# Designing a minibinder for a SPIN-DOC-like zinc-finger protein

The target is the SPIN-DOC-like zinc-finger domain-containing protein from Durocryptodira, or possibly one domain of it.

Target sequence: MEEKRVFQDKWENLYFFTEVKDKIQCLICQQTIAVPKEYNVRRHYDTMHREKYDAFTGKIREEKVQQLKAAFAKQRNLFSGINKSSEDSVRASFVISEMIAKSSRPFTEGLFIKECLMKASEILCPDRKKVFEGISLSANKVACRITDLADNVQKQLIQMAKDFEVFSIALGLEMFCNKVSQSLNSPNEF

Starting binder: SGYFNVKVYKKGNIVLVDYVVIGLDIDKHLKILLRVLKKVKKKFGDNIKIIIRGILMIDDKKEFKEKAKKVKEELRKKGYKDIKIYPPKEN

The two are predicted to dock like this:
Amino acid sequence: MEEKRVFQDKWENLYFFTEVKDKIQCLICQQTIAVPKEYNVRRHYDTMHREKYDAFTGKIREEKVQQLKAAFAKQRNLFSGINKSSEDSVRASFVISEMIAKSSRPFTEGLFIKECLMKASEILCPDRKKVFEGISLSANKVACRITDLADNVQKQLIQMAKDFEVFSIALGLEMFCNKVSQSLNSPNEF
Amino acid sequence: SGYFNVKVYKKGNIVLVDYVVIGLDIDKHLKILLRVLKKVKKKFGDNIKIIIRGILMIDDKKEFKEKAKKVKEELRKKGYKDIKIYPPKEN
């Protein structure tokens, strides 16, 4: 008889295991098992947890499984919230940098805007202060964000230039933030 | 202050001048662009075809159309014929 290589729901009550995405994982100690075979799941439970957890039987065992599943789900939601917060901080940095540039403001004004956000967050939502602190708005970061925006927008023009030789231009200017987004064959600067 | 980014491409006698401008008034925009074009002519000579392609990062459609029209008019006064001015595409 062929051994199944997929998680089986009965392993939750028998061995305190659950499936998360492409992994199977112990609800008690969070150890993962790469190959979903009952032998591997049973051996882990029998060697690591049986002595303590065989005491949970019948309905009490079912309740313990649900308790551990709820705690595990809560822990995963905390990790997802941290990753989303980091992505949102980068997104906010781009949005604010674009506003600075479109308003013809000095890129150093990002530091003033951040100070405003920090002081407002201390008053309005002090428990969320660290979220605003994570938004990068130094003058160098603002310049980087604007350069990335411009490069991305310029992709709409690239098609025609595929086989062309690229040249850079030294603009020797009083421009406050001049970034020549050069493809960088140094011998071609003029 | 604003932002100006330019890339120059050449193949044979064809020269592409691709630029993005953010937050510059029309006088600064034209000043920088005309300086770039003078350098292109100085480097490659007068036996070239220059194609100018600009992206103006302006959200207001009316403001975009007015500035694009003015830029094209001023460049045509200086003898440039192949001029294309675009808003950024949404993606």

Every structure and outcome here is computed, and none is measured.

## 1. K10→H/D18→Y

In the binder's first strand, K10 pairs backbones with target E165 and rests on target F167. In the second, D18 makes a backbone hydrogen bond with target Q154 and contacts target L157. Judged against the baseline, initially the starting design, these replacements confer diminished predicted binding and are dropped.

The pose shifts, H10 has no lasting contact, and Y18 keeps only target L157. The lost hydrogen bonds may explain the decline, though neither replacement is tested alone.

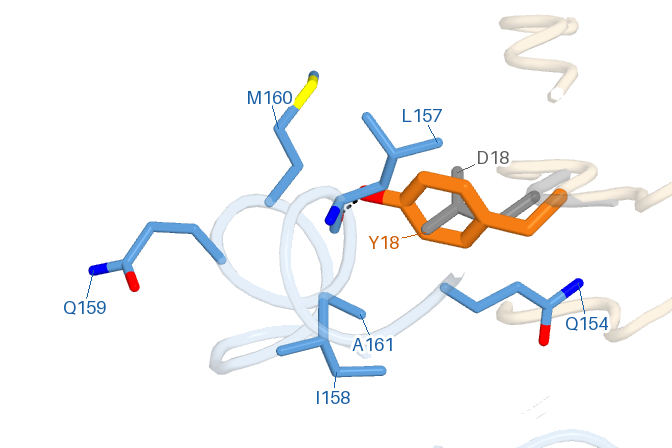
D18→Y near target Q154, L157 and M160, with the old side chain gray, the new one orange and target residues blue. These views use one predicted model apiece and draw its polar contacts as dashes; only those that persist from model to model count as bonds in the text.

## 2. V8→I/Y19→R/D59→S

Binder V8, in the first strand, pairs backbones with target F167 and packs against it and I169. Binder Y19, in the second, grazes target Q154, while loop residue D59 forms a salt bridge with target K102. Following these replacements, the target is predicted to be bound far worse, and the baseline stays.

No reliable pose emerges. Serine cannot keep the salt bridge, but any of the replacements could be responsible.

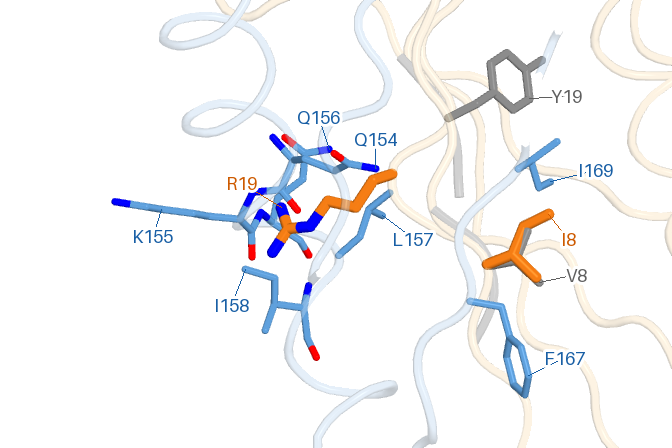
V8→I/Y19→R laid onto the earlier pose, near target Q154, F167 and I169.

## 3. G2→S

G2, in the binder's opening loop, lightly brushes target A101, S104, F107, M175 and C177. When you put serine here, predicted affinity falls, so glycine stays.

S2 grazes only target S104, whose hydrogen bond to the binder backbone moves from G23 to L24. Glycine's flexibility may suit this loop, but the contacts give no clear explanation.

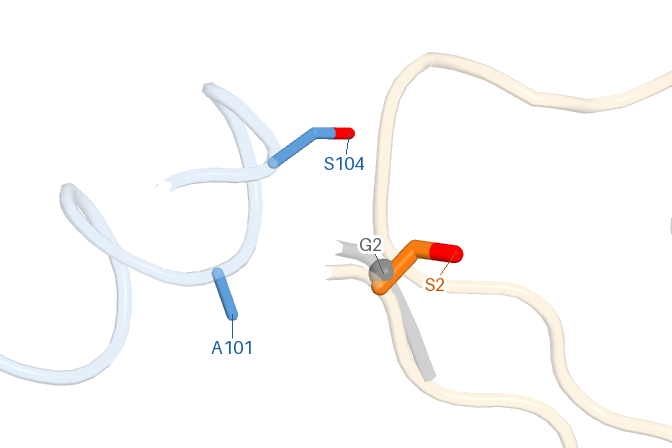
G2→S beside target A101 and S104.

## 4. F44→S

F44, in the binder's first helix, lies against target F167. Judged against the baseline, serine confers greatly diminished predicted binding and is discarded.

The complex has no dependable pose. A small polar side chain probably cannot replace the ring's hydrophobic packing, either against the target or within the binder.

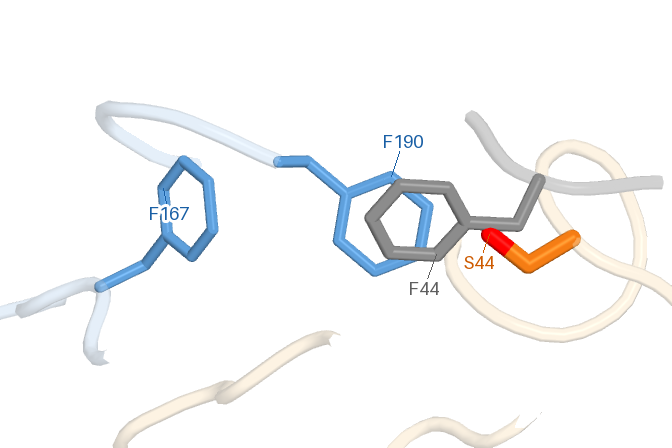
F44→S with target F167 and F190.

## 5. V8→F/P88→Q

Binder V8 sits against target F167 and I169, and P88, in the binder's last loop, against target V153. Following these replacements, the target is predicted to be bound better, and this design becomes the baseline.

In a shifted pose, F8 retains valine's contacts and also reaches target L171 and Q182. Binder Q88 hydrogen-bonds to target E98 and K102. The larger ring plausibly covers more hydrophobic surface, while the amide supplies polar bonds that proline's side chain cannot. Either could account for the gain.

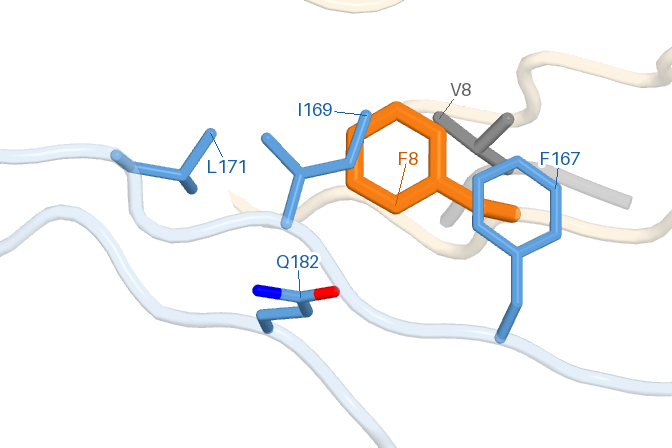
V8→F among target F167, I169, L171 and Q182.

## 6. G2→R/V20→A/K43→H

Binder G2 now skims target S104, F107 and C177 through K179. The binder's second-strand V20 contacts target A150 and Q154, and its helical K43 lies along target F167 and I169. When you put these replacements into the binder, predicted affinity falls sharply, so none is kept.

The pose moves: binder R2 only grazes target F107, A20 loses target A150, and H43 makes no consistent contact. Shortening positions 20 and 43 may remove useful packing, but their effects cannot be separated from that of R2.

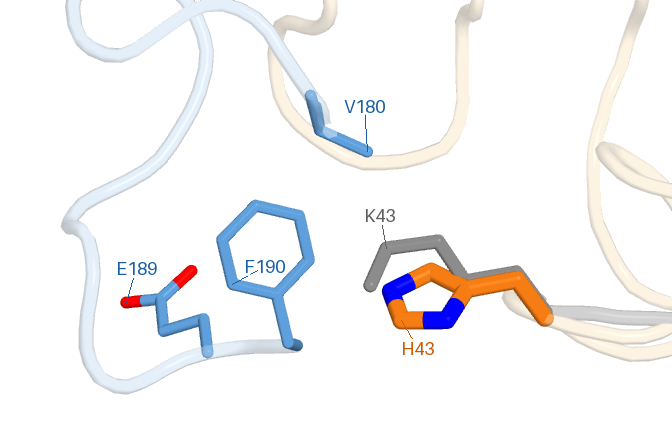
K43→H near target V180, E189 and F190, with the old binder laid onto the new pose.

## 7. D18→H

Binder D18 has a backbone hydrogen bond with target Q154 and packs against target L157. Judged against the baseline, histidine confers improved predicted binding and is carried forward.

H18 keeps both contacts. Binder N5 gives up its hydrogen bond to target S183, gaining bonds to target D151 and Q154 and packing against A150. Removing a negative charge beside leucine may help, and histidine remains polar. Charge removal may not suffice, since tyrosine here belonged to the weaker design in trial 1.

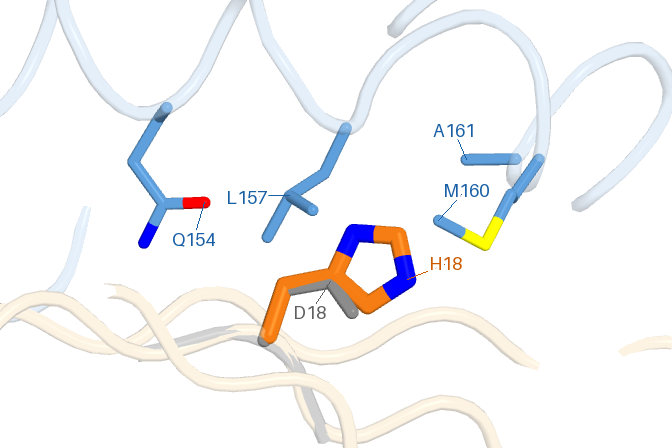
D18→H beside target Q154, L157, M160 and A161.

## 8. R53→L

R53, in the binder's third strand, rests against target L157 and M160. Following its replacement with leucine, the target is predicted to be bound worse, and arginine stays.

L53 touches the same residues, so local contacts do not explain the result. Elsewhere, binder N5 loses target A150 and D151, and binder Y86 loses target M160. A hydrophobic neighborhood does not guarantee that leucine will help.

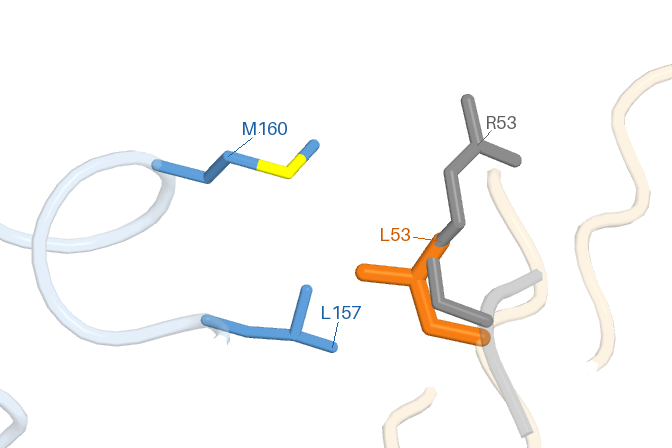
R53→L against target L157 and M160.

## 9. F4→L/F44→Y

F4, in the binder's first strand, pairs backbones with target K179 and S181 and packs against V180. Binder F44 contacts target F167. When you put both replacements in, predicted affinity drops steeply, and the baseline stands.

Y44 still meets target F167, but L4 only skims its former partners, and binder Y3 and N5 lose hydrogen bonds to target S181. Disrupted strand pairing is a plausible cause, although tyrosine's added hydroxyl could also contribute.

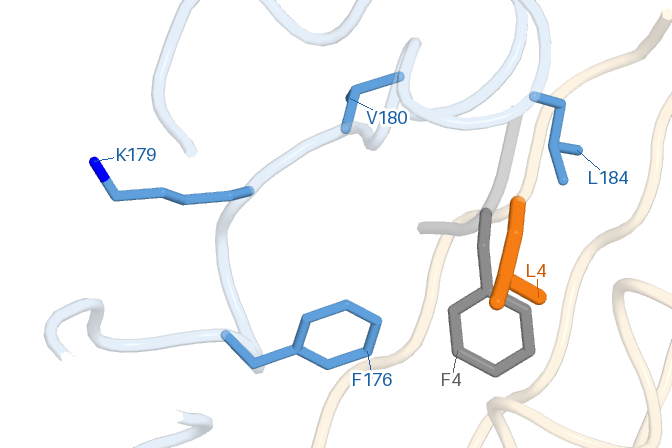
F4→L near target F176, K179, V180 and L184.

## 10. F4→M/K10→R/I32→M

Binder F4 pairs with target K179 and S181, and binder K10 with target E165. I32, in the binder's first helix, contacts target C177 and V180. Judged against the baseline, these replacements confer improved predicted binding, and all are carried forward.

M4 and R10 preserve their predecessors' pairing and packing, while M32 contacts target N178 and V180. Binder N5 gains a hydrogen bond to the backbone of target A150. Flexible methionines may fit well around target V180, but no single replacement can be credited.

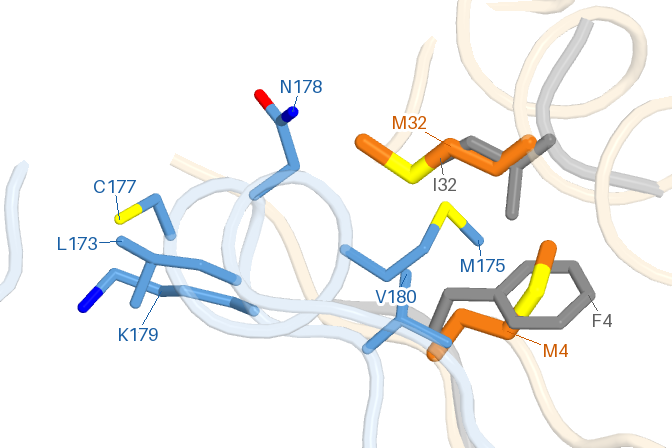
F4→M/I32→M around target C177, N178, K179 and V180.

## 11. L16→N

L16, in the binder's second strand, lies against target A161 and F164. Following its replacement with asparagine, the target is predicted to be bound about as well as before, so the baseline keeps leucine.

N16 retains target F164 and hydrogen-bonds to the backbone of target M160. That bond may offset the lost packing.

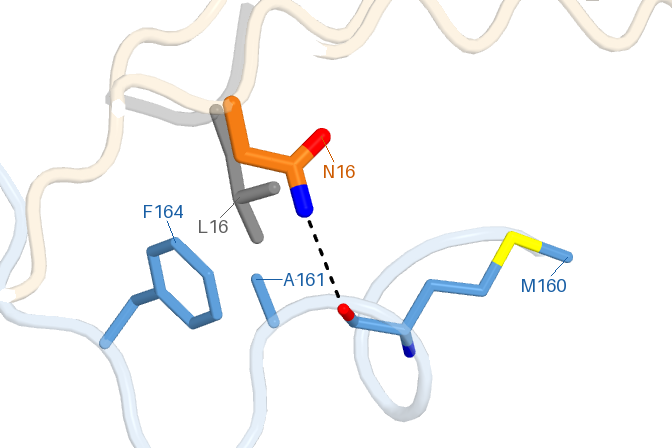
L16→N with target M160, A161 and F164.

## 12. V6→T/R35→M/Y86→N

The binder's first-strand V6 pairs backbones with target S181 and S183 and contacts Q182. Its helical R35 forms a salt bridge with target E174 and touches M175, and its fourth-strand Y86 covers target L157 and M160. When you put these replacements in, predicted affinity falls sharply, and they are dropped.

T6 loses the pairing, M35 keeps only target M175, and N86 has no persistent contact. Backbone bonds, a charge pair and aromatic packing disappear together, and each loss could matter.

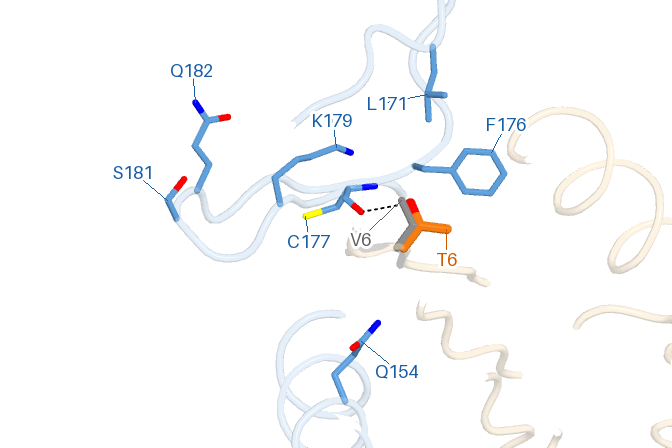
V6→T near target Q154, K179, S181 and Q182.

## 13. M4→F/F8→I/H18→I

Binder M4 pairs with target K179 and S181. Binder F8 pairs with target F167 and packs against it, I169 and Q182, while H18 bonds to target Q154 and contacts L157 and M160. Judged against the baseline, the replacements confer greatly diminished predicted binding and are discarded.

The pose shifts, F4 and I8 lose their pairing, and I18 touches target L157 and I158 without the hydrogen bond. Phenylalanine at position 4 paired normally in earlier baselines, which casts suspicion on the isoleucines or the combination.

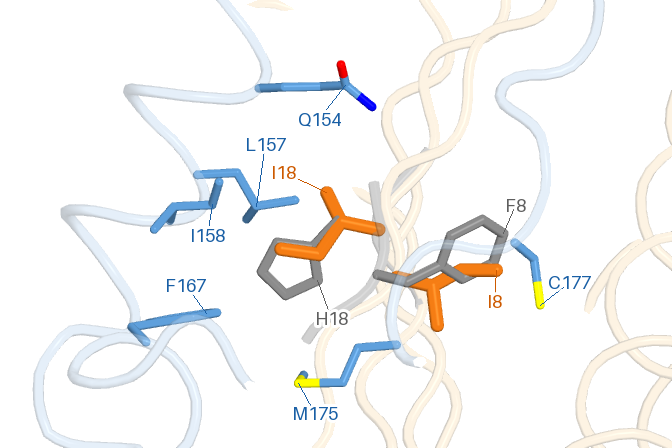
F8→I/H18→I near target Q154, L157, I158 and F167, with the old binder laid onto the new pose.

## 14. K11→R

K11, at the end of the binder's first strand, rests on target F164. Following its replacement with arginine, the target is predicted to be bound about equally well, and lysine stays.

R11 keeps that contact, as suits another long, positive side chain. Binder M4 and V6 lose backbone bonds to the target without an evident cost, a caution against explaining outcomes by such bonds alone.

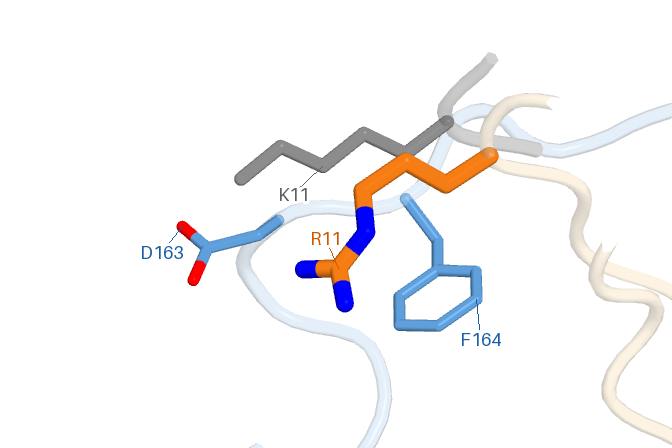
K11→R beside target D163 and F164.

## 15. K39→M

K39, in the binder's first helix, packs against target I169 and L171. When you put methionine here, predicted affinity roughly holds, and the baseline is unchanged.

M39 touches the same residues, suggesting that lysine contributes through its hydrocarbon stem more than its charge.

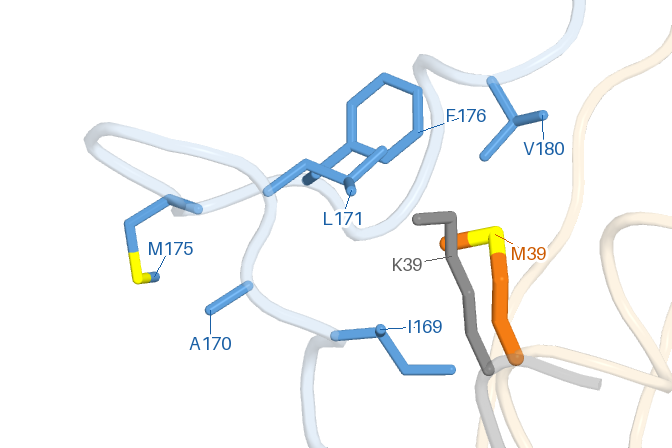
K39→M near target I169, A170 and L171.

## The best design

The best design comes from trial 10 and carries F4→M/V8→F/K10→R/D18→H/I32→M/P88→Q. It is predicted to bind far better than the start, with a confidently modelled interface.

Final binder: SGYMNVKFYRKGNIVLVHYVVIGLDIDKHLKMLLRVLKKVKKKFGDNIKIIIRGILMIDDKKEFKEKAKKVKEELRKKGYKDIKIYPQKEN

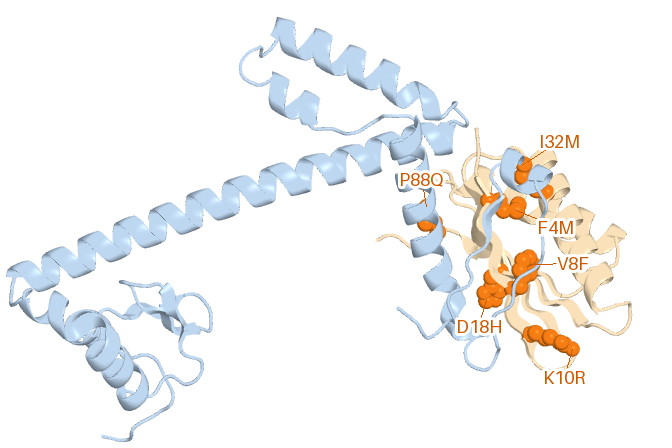
The final complex, with the target pale blue, the binder pale orange and side chains that differ from the start as orange spheres.

## What the target wants

The predictions favor a first strand that pairs with two target segments: binder positions 4 and 6 with target K179, S181 and S183, and positions 8 and 10 with target E165 and F167. The best design has hydrophobic side chains at 4 and 6 and a long positive one at 10. Around target F167 and I169, the predictions favor aromatic rings at binder positions 8 and 44, with long side chains at 39 and 43.

Along the target helix from A150 to M160, they favor histidine at binder position 18 and arginine at 53, accompanied by polar N5 and packing from V20, I55 and Y86. Binder D59 and Q88 offer polar partners to target K102, and binder R35 offers one to target E174. Binder positions 11, 16 and 39 tolerate the alternatives tried.

The clearest things to avoid are serine at binder position 2 or 44 and leucine at 53. Combinations that put isoleucine at 8, shrink packing side chains or remove salt bridges also fare poorly in the predictions, though the individual causes remain uncertain.